Biochemist: The target is ClpS, the ATP-dependent Clp protease adapter protein, from an unclassified Rhizobium: MSDNDIALKPKARSKPKLDRPKLYKVILVNDDFTPREFVIMVLKAVFRMSEETGYRVMLTAHKLGTSVVVVCAKDIAETKAKEAVDFGKEAGFPLMFVTEPEE

The starting antibody Fv, numbered sequentially along each chain, is: VH: EVQLQESGPSLVKPSQTLSLTCSVTGDSVRKGLWNWIRKFPGNKLEYMGYIFRIGFTSYNPSLESRISITRDTSKNQYYLQLNSVTTEDTATYFCARLARAEGEDYWGQGTTLTVSS VL: QAVVTQESALTTSPGETVTLTCRSSTGAITKNQYINWVQEKPDHLFTGLIGGTSIRFPGVPARFSGSLIGDKAALTITGAQTEDEAIYFCALMSFQGPVFGGGTKLTVL

Predicted starting complex, target first:
Amino acid sequence: MSDNDIALKPKARSKPKLDRPKLYKVILVNDDFTPREFVIMVLKAVFRMSEETGYRVMLTAHKLGTSVVVVCAKDIAETKAKEAVDFGKEAGFPLMFVTEPEE
Amino acid sequence: EVQLQESGPSLVKPSQTLSLTCSVTGDSVRKGLWNWIRKFPGNKLEYMGYIFRIGFTSYNPSLESRISITRDTSKNQYYLQLNSVTTEDTATYFCARLARAEGEDYWGQGTTLTVSS
Amino acid sequence: QAVVTQESALTTSPGETVTLTCRSSTGAITKNQYINWVQEKPDHLFTGLIGGTSIRFPGVPARFSGSLIGDKAALTITGAQTEDEAIYFCALMSFQGPVFGGGTKLTVL
Repeated sequence: MSDNDIALKPKARSKPKLDRPKLYKVILVNDDFTPREFVIMVLKAVFRMSEETGYRVMLTAHKLGTSVVVVCAKDIAETKAKEAVDFGKEAGFPLMFVTEPEE
Repeated sequence: EVQLQESGPSLVKPSQTLSLTCSVTGDSVRKGLWNWIRKFPGNKLEYMGYIFRIGFTSYNPSLESRISITRDTSKNQYYLQLNSVTTEDTATYFCARLARAEGEDYWGQGTTLTVSS
Repeated sequence: QAVVTQESALTTSPGETVTLTCRSSTGAITKNQYINWVQEKPDHLFTGLIGGTSIRFPGVPARFSGSLIGDKAALTITGAQTEDEAIYFCALMSFQGPVFGGGTKLTVL
């Protein structure tokens, strides 16, 4: 029985979201030394982007200073950011990825 | 310490394919950026190209139609192939691990290859 | 592709300061471009000296320094020694690898 004429109180609900993991952004930071083709290669290799998506992310970082690469769990975000930075380090580029909480 | 050593034939005939091997010790070719460079008679150096992680390659545009750089991680070696050679490809060939800003360079001893009939 | 130009030869004496230069055909060399320096001694003994325009590689004597001077890059040897007699190449570092200069033969008499 559903009756809209009865004074209905809002039903109190337990909060179902208390154990969702906190998410983190991985952010590509623009720099003037790392070639565009290298940035795209790293985005494909580490973050599994298509060529097209990698180009768009790289171009956003170039235009705006930063670009969000992925949002994921903290440990995955930090691991992938470190791997991507290590690609740059091994090739001698100052390629930078950082992590920050998503709010 | 990283060490690199070139090997291959010292003589190749025109129109044939030059093939050289770089044997690496002290580090893995799986990671890092691994280069080929040649020095012509008359002291001119020419950068040829590199192989990097996941097999990514980059070549000097002047050689792009003829060059191939590959690797075998199980042997810890990487390779140069240059097709359709002429006498102008006569040079001493070097494999190298080069820094861009920080780090250090490692050069092989070089191997001289002559292209002649 | 850029053409990188160096002095073909320079002569100095032990104890003197000598500066080798490196110029690009595409314009002034800027702080956003890395110029590396490498030394060649007989027989094909290559030793990296400078990376990132001004950073000495480990083990390189302090008398070697790299800089930008005007629109060129420079390698300065402060207090040259007889063992510094060698050929010095600069390299403009790019995505497709270094572009080497023609090399400067340094003689120390």

All structures and outcomes here are predictions, not measurements.

The first mutant is heavy Leu33Asn + Arg53Tyr with light Lys31Thr + Tyr34Phe. Heavy Leu33 rests on target Ala91, heavy Arg53 forms salt bridges with target Glu83 and Glu90, and both light residues meet target Phe33, the lysine only faintly. True or false: binding changes very little.

Structural biologist: False; predicted binding deteriorates sharply, and no reliable pose emerges. Hydrophobic contact and charge pairing may both suffer, but I cannot separate the four substitutions.

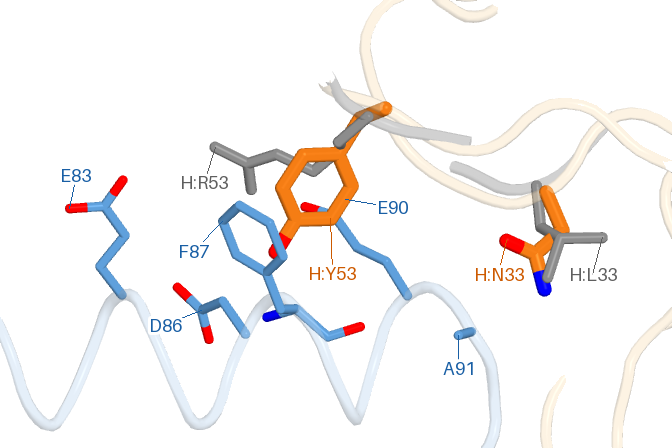
Heavy Arg53Tyr + Leu33Asn are overlaid on the parent's pose near target Glu83, Phe87, Glu90 and Ala91, with old side chains gray, new ones orange and target residues blue. In every panel, a dashed line is a polar contact in that particular model; some don't hold up in repeat predictions, and the text doesn't count them.

Biochemist: Next is heavy Ile54Leu + Arg100Leu with light Tyr34Phe + Met93Arg. On the target, the isoleucine touches Ala45, the arginine Gly92 and Phe93, the tyrosine Phe33, and the methionine nothing consistently. Does binding survive intact?

Structural biologist: Yes, and it is predicted to improve, so this becomes the parent sequence. The pose shifts: heavy Leu54 meets target Phe87, heavy Leu33 gains target Phe93, and heavy Ser58 hydrogen-bonds to target Glu37. Light Phe34 stays against target Phe33, which heavy Leu100 and light Arg93 graze. The gain may come from this overall reseating.

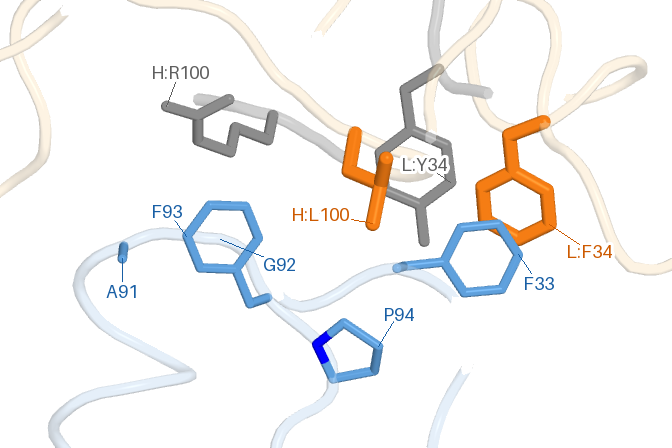
Heavy Arg100Leu and light Tyr34Phe appear with target Phe33, Gly92, Phe93 and Pro94.

Biochemist: Consider heavy Lys31Arg + Arg53Pro + Phe56Ser with light Ile35Val. Heavy Lys31 and Arg53 contact target Glu90, heavy Phe56 covers target Glu37 and Met41, and light Ile35 has no stable contact. Can I order this without worrying about losing binding?

Structural biologist: No, binding is expected to drop steeply. The pose is uncertain, but proline could distort the loop, and serine cannot replace an aromatic surface.

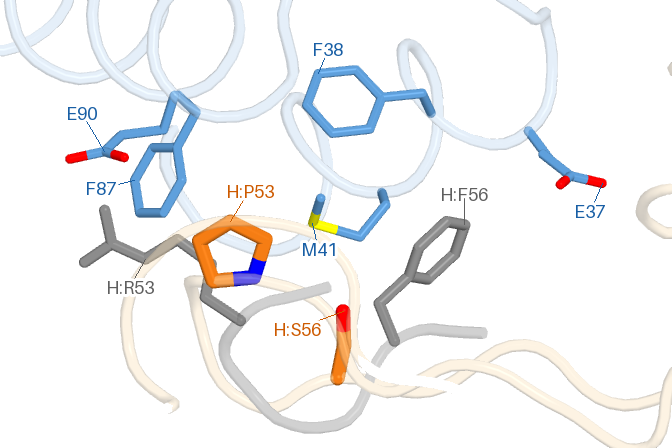
Heavy Arg53Pro + Phe56Ser appear with target Glu37, Met41, Phe87 and Glu90.

Biochemist: How would you describe the impact of heavy Arg53Asp + Phe56Ala with light Phe34Ile + Arg93Tyr? The heavy pair touches target Phe87, Glu90, Glu37 and Met41, and the light pair borders target Phe33.

Structural biologist: Strongly negative in the prediction, with no dependable pose. Aspartate may repel target Glu90, and removing two phenylalanines probably costs packing.

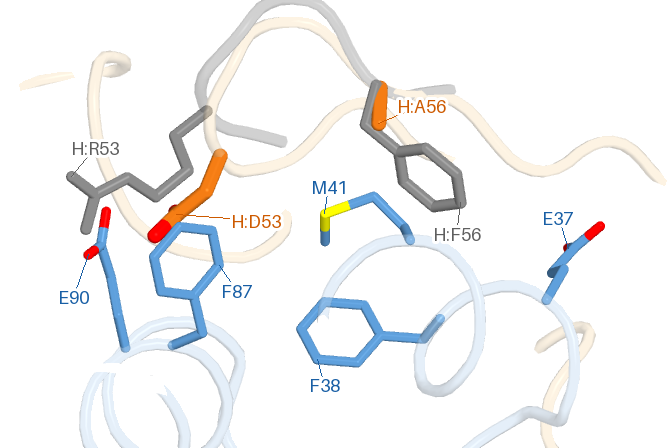
Heavy Arg53Asp + Phe56Ala are overlaid on the parent's pose near target Glu37, Met41, Phe87 and Glu90.

Biochemist: Does heavy Arg30Lys + Leu33Val with light Gln33Tyr + Phe34Ile weaken binding? On the target, the arginine brushes Glu90, the leucine sits against Ala91 and Phe93, and both light residues reach Phe33.

Structural biologist: No, predicted binding looks about the same, and the parent sequence stays. In a shifted pose, heavy Val33 keeps only target Ala91, and light Tyr33 and Ile34 leave target Phe33. A new hydrogen bond from light Arg93 to the backbone of target Ala91 may offset these and other losses.

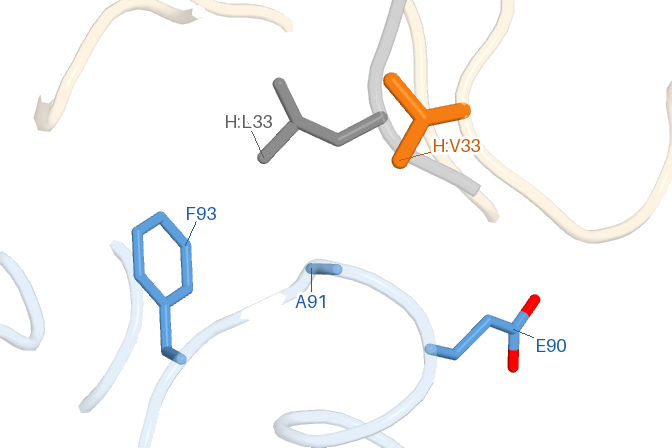
Heavy Leu33Val appears with target Glu90, Ala91 and Phe93.

Biochemist: Take heavy Lys31Ser + Ser58Asp with light Gln33Asn + Pro98Arg. On the target, the lysine touches Glu90, the serine hydrogen-bonds to Glu37, the glutamine grazes Phe33, and the proline has no regular partner. Is this a better or a worse binder?

Structural biologist: A much worse binder, as modelled. Without a trustworthy pose, I can only suspect repulsion between heavy Asp58 and target Glu37.

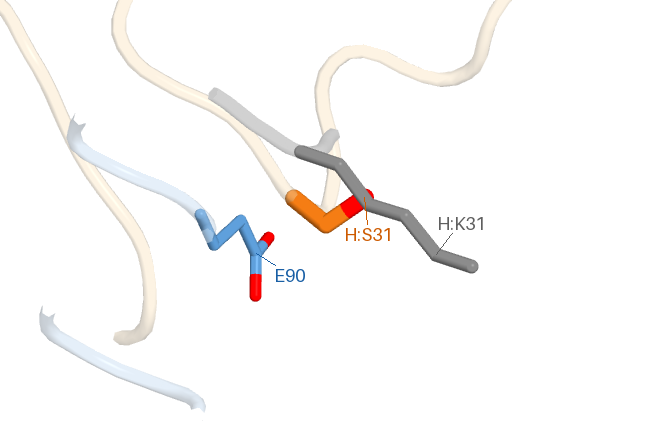
Heavy Lys31Ser appears with target Glu90.

Biochemist: Now heavy Lys31Ser + Arg53Tyr + Ala99Ser with light Phe95Pro. The first two positions contact target Glu90, the third has no lasting contact, and light Phe95 lies against target Pro35 and Arg36. True or false: binding changes very little.

Structural biologist: False; computed binding deteriorates greatly, leaving the pose unresolved. Disturbing two separate patches at once may be responsible.

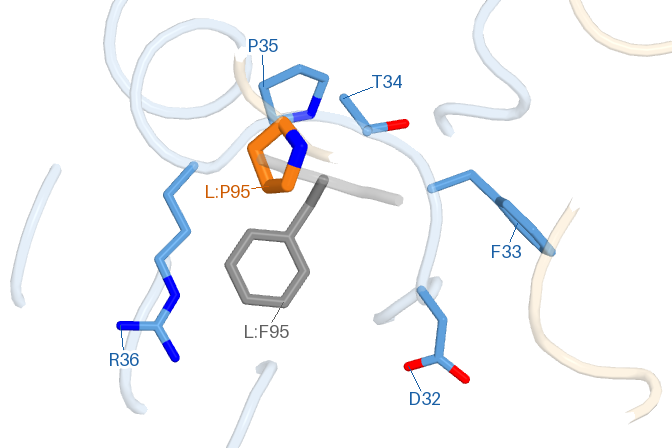
Light Phe95Pro is overlaid on the parent's pose near target Pro35 and Arg36.

Biochemist: Does binding survive light Phe95Pro alone, which takes that aromatic ring away from target Pro35 and Arg36?

Structural biologist: No, predicted binding weakens. Proline keeps target Pro35 but loses Arg36, and heavy Ser58 loses its hydrogen bond to target Glu37. Proline probably lacks the necessary reach. The drop is smaller than before, suggesting that the heavy substitutions added harm.

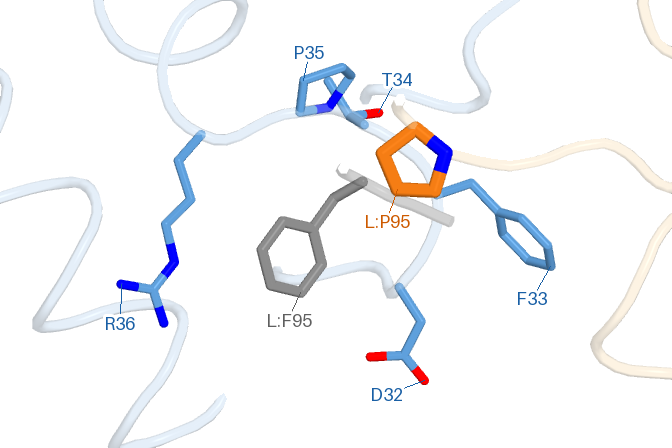
Light Phe95Pro appears with target Pro35 and Arg36.

Biochemist: Can I safely order heavy Lys31Arg + Leu33Ala + Phe56Leu with light Gln33Ile? Their respective target contacts are Glu90, Ala91 with Phe93, Glu37 with Met41, and, faintly, Phe33.

Structural biologist: No, binding is predicted to fall a long way. No clear pose results, but smaller side chains at heavy 33 and 56 could leave hydrophobic surface uncovered.

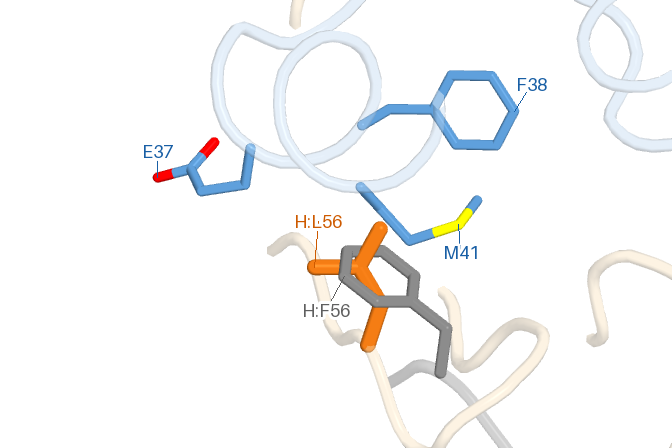
Heavy Phe56Leu appears with target Glu37, Phe38 and Met41.

Biochemist: What is the impact of heavy Arg30Lys + Gly32Asn + Phe52Asn with light Phe95Trp? Heavy Arg30 grazes target Glu90, to which heavy Gly32 makes a backbone hydrogen bond. Heavy Phe52 nestles among target Phe38, Met41, Phe87, Glu90 and Ala91, and light Phe95 meets target Pro35 and Arg36.

Structural biologist: Very negative, by prediction, with no settled pose. A small polar asparagine seems poorly suited to the largely hydrophobic site around heavy 52, though that substitution is not isolated.

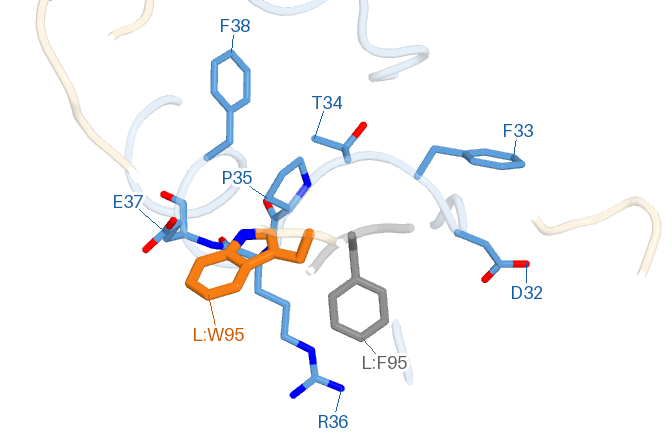
Light Phe95Trp is overlaid on the parent's pose near target Pro35 and Arg36.

Biochemist: Does heavy Leu54Ile + Leu100Val with light Gln33Met + Phe34Ile weaken binding? Heavy Leu54 touches target Phe87, and light Phe34 leans on target Phe33, which the other two skim.

Structural biologist: Yes, it is predicted to, and the placement becomes uncertain. Three of the new side chains branch next to the backbone, which might hinder their fit.

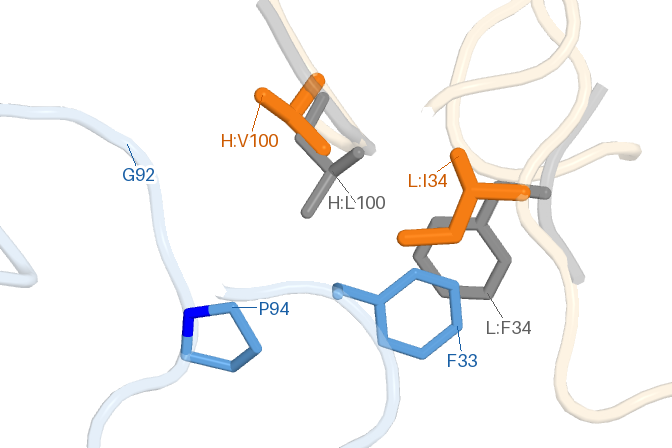
Heavy Leu100Val and light Phe34Ile are overlaid on the parent's pose near target Phe33, Gly92 and Pro94.

Biochemist: Is heavy Arg30Lys + Leu33Phe + Phe52Trp with light Phe95Tyr better or worse? On the target, the arginine skims Glu90, the leucine meets Ala91 and Phe93, the heavy phenylalanine contacts the Phe38, Met41 and Phe87 patch, and the light one touches Pro35 and Arg36.

Structural biologist: A far worse binder, as computed, without a credible pose. Larger rings may crowd the surface around target Ala91.

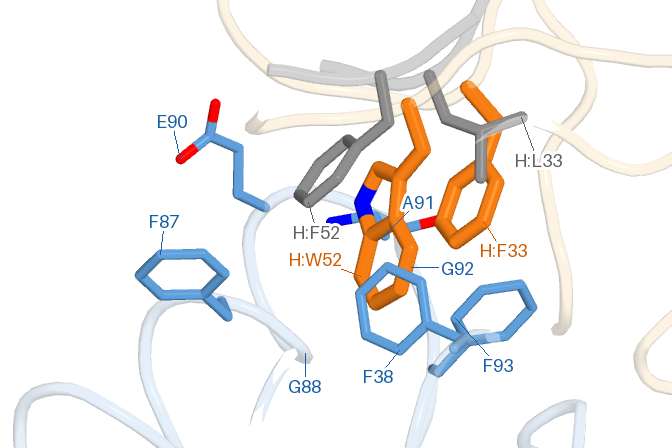
Heavy Phe52Trp + Leu33Phe are overlaid on the parent's pose near target Phe38, Phe87, Ala91 and Phe93.

Biochemist: Light Asn32 only brushes target Asp32 and Phe33. True or false: light Asn32Lys changes binding very little.

Structural biologist: False; predicted binding improves, and this becomes the parent sequence. The lysine lies against target Asp32. Its length and positive charge probably suit that acidic residue, although no salt bridge is evident.

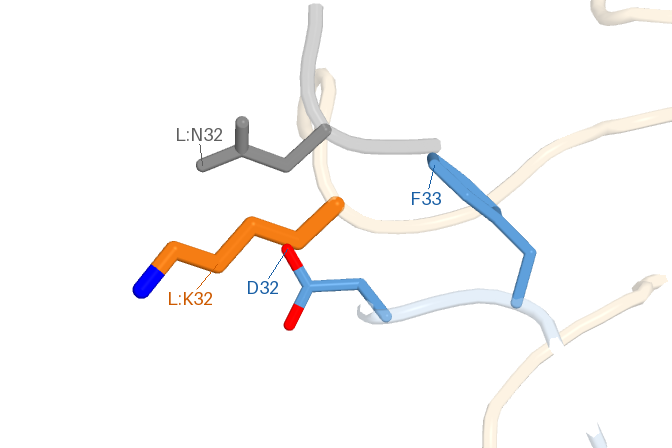
Light Asn32Lys appears with target Asp32 and Phe33.

Biochemist: Does binding survive heavy Phe52Tyr with light Lys32Phe + Gln33Tyr + Phe95Tyr? Heavy Phe52 occupies its usual patch, light Lys32 meets target Asp32, and light Gln33 grazes target Phe33. In this parent, light Phe95 makes backbone hydrogen bonds with target Asp32 and Arg36 and contacts target Arg36, Met58 and His62.

Structural biologist: No, modelled binding weakens severely, with no convincing pose. Losing the lysine plausibly hurts, and the added hydroxyls may be hard to bury.

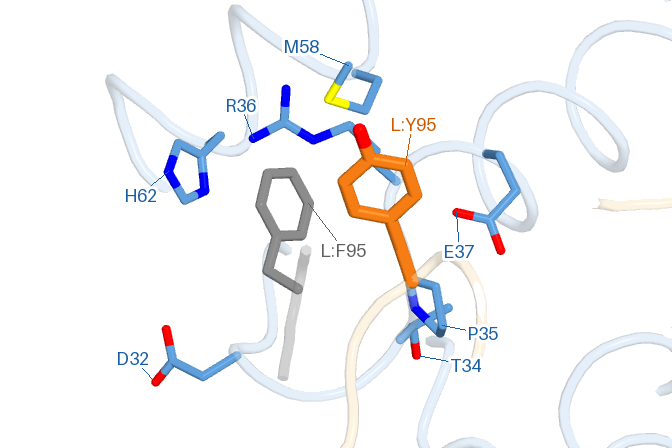
Light Phe95Tyr is overlaid on the parent's pose near target Asp32, Arg36, Met58 and His62.

Biochemist: Heavy Leu100 merely skims target Phe33, Gly92, Phe93 and Pro94. Can I order heavy Leu100Ile without worry?

Structural biologist: No, predicted binding drops sharply. Isoleucine settles against target Gly92 and Phe93, while light Phe95 loses target His62. These contacts do not explain so large a loss.

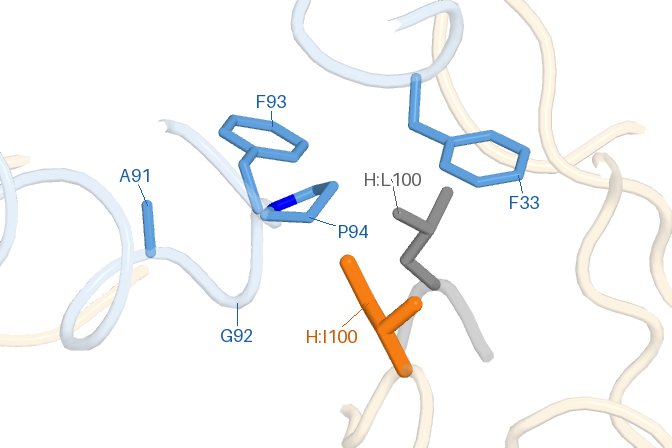
Heavy Leu100Ile appears with target Phe33, Gly92, Phe93 and Pro94.

Biochemist: How would you describe the impact of heavy Arg53Leu with light Phe34Tyr + Phe95Lys + Gly97Ala? Heavy Arg53 touches target Phe87 and pairs with target Glu90. Light Phe34 meets target Phe33, light Phe95 lies by target Arg36, Met58 and His62, and light Gly97 grazes target Pro35.

Structural biologist: Positive, according to the prediction, and all four enter the parent sequence. Light Lys95 hydrogen-bonds to target Asn30, His62 and the backbones of Asp31 and Arg36, while lying against target Asp32. Light Tyr34 keeps target Phe33, and light Ala97 makes no lasting contact. Heavy Leu53 still touches target Glu90, so the salt bridge is dispensable here. The lysine's fit to its polar surroundings is a plausible explanation, but no mutant isolates it.

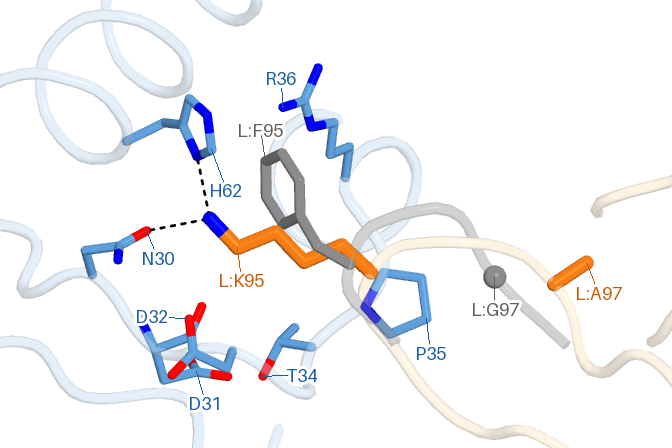
Light Phe95Lys + Gly97Ala appear with target Asn30, Asp31, Asp32, Arg36 and His62.

Biochemist: Does heavy Tyr50Phe + Phe56Ile + Leu100Asp with light Lys95Phe weaken binding? On the target, the tyrosine hydrogen-bonds to Glu37, the phenylalanine covers Met41 and Ala45, the leucine meets Phe93, and the lysine holds that polar network.

Structural biologist: Yes, predicted binding falls greatly, and the pose is unreliable. Likely costs are the lost side-chain hydrogen bonds and a charge placed beside target Phe93.

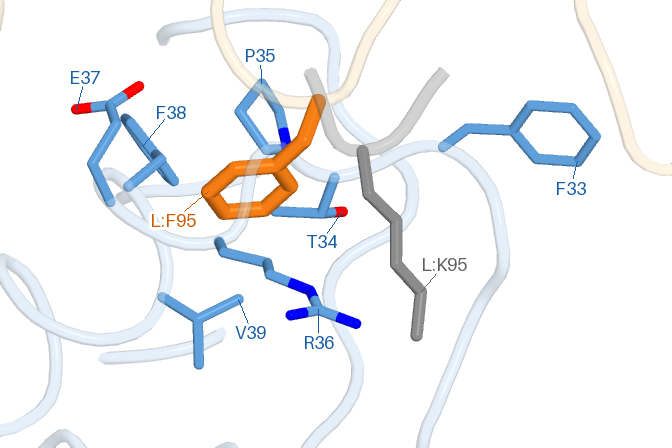
Light Lys95Phe is overlaid on the parent's pose near target Pro35, Arg36, Glu37 and Phe38.

Biochemist: Which design comes out best?

Structural biologist: The one carrying heavy Arg53Leu + Ile54Leu + Arg100Leu and light Asn32Lys + Met93Arg + Phe95Lys + Gly97Ala, with light Tyr34 restored. It has a confidently modelled interface and is predicted to bind far better than the start: VH: EVQLQESGPSLVKPSQTLSLTCSVTGDSVRKGLWNWIRKFPGNKLEYMGYIFLLGFTSYNPSLESRISITRDTSKNQYYLQLNSVTTEDTATYFCARLALAEGEDYWGQGTTLTVSS VL: QAVVTQESALTTSPGETVTLTCRSSTGAITKKQYINWVQEKPDHLFTGLIGGTSIRFPGVPARFSGSLIGDKAALTITGAQTEDEAIYFCALRSKQAPVFGGGTKLTVL

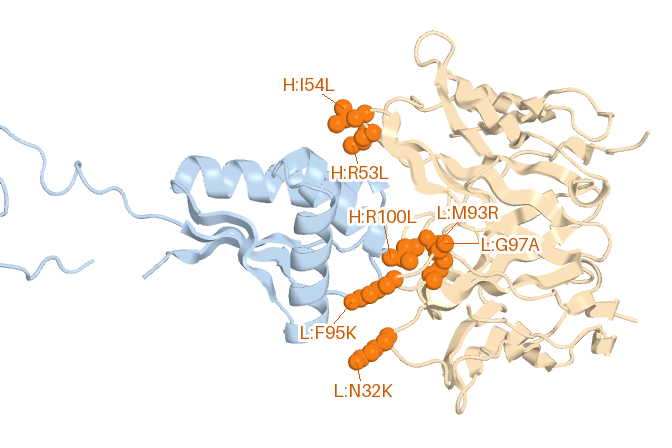
The final complex shows the target in pale blue and the binder in pale orange, with side chains that differ from the start as orange spheres.

Biochemist: What does this target want from a binder?

Structural biologist: The predictions favor a hydrophobic center, with heavy Phe52 among target Phe38, Met41 and Phe87, heavy Phe56 on target Met41 and Ala45, and heavy Leu33 and Leu100 against target Phe93. An aromatic ring at light 34 covers target Phe33.

Around that center they favor polar partners: heavy Tyr50 and Ser58 for target Glu37, the heavy Gly32 backbone for target Glu90, and lysines at light 32 and 95 for the target's acidic Asn30 to Asp32 stretch and nearby His62.

They disfavor isoleucine at heavy 100 and proline at light 95, each harmful alone. Less certainly, because the substitutions come in groups, they disfavor replacing heavy Phe52 or Phe56, or placing aspartate beside the target's glutamates.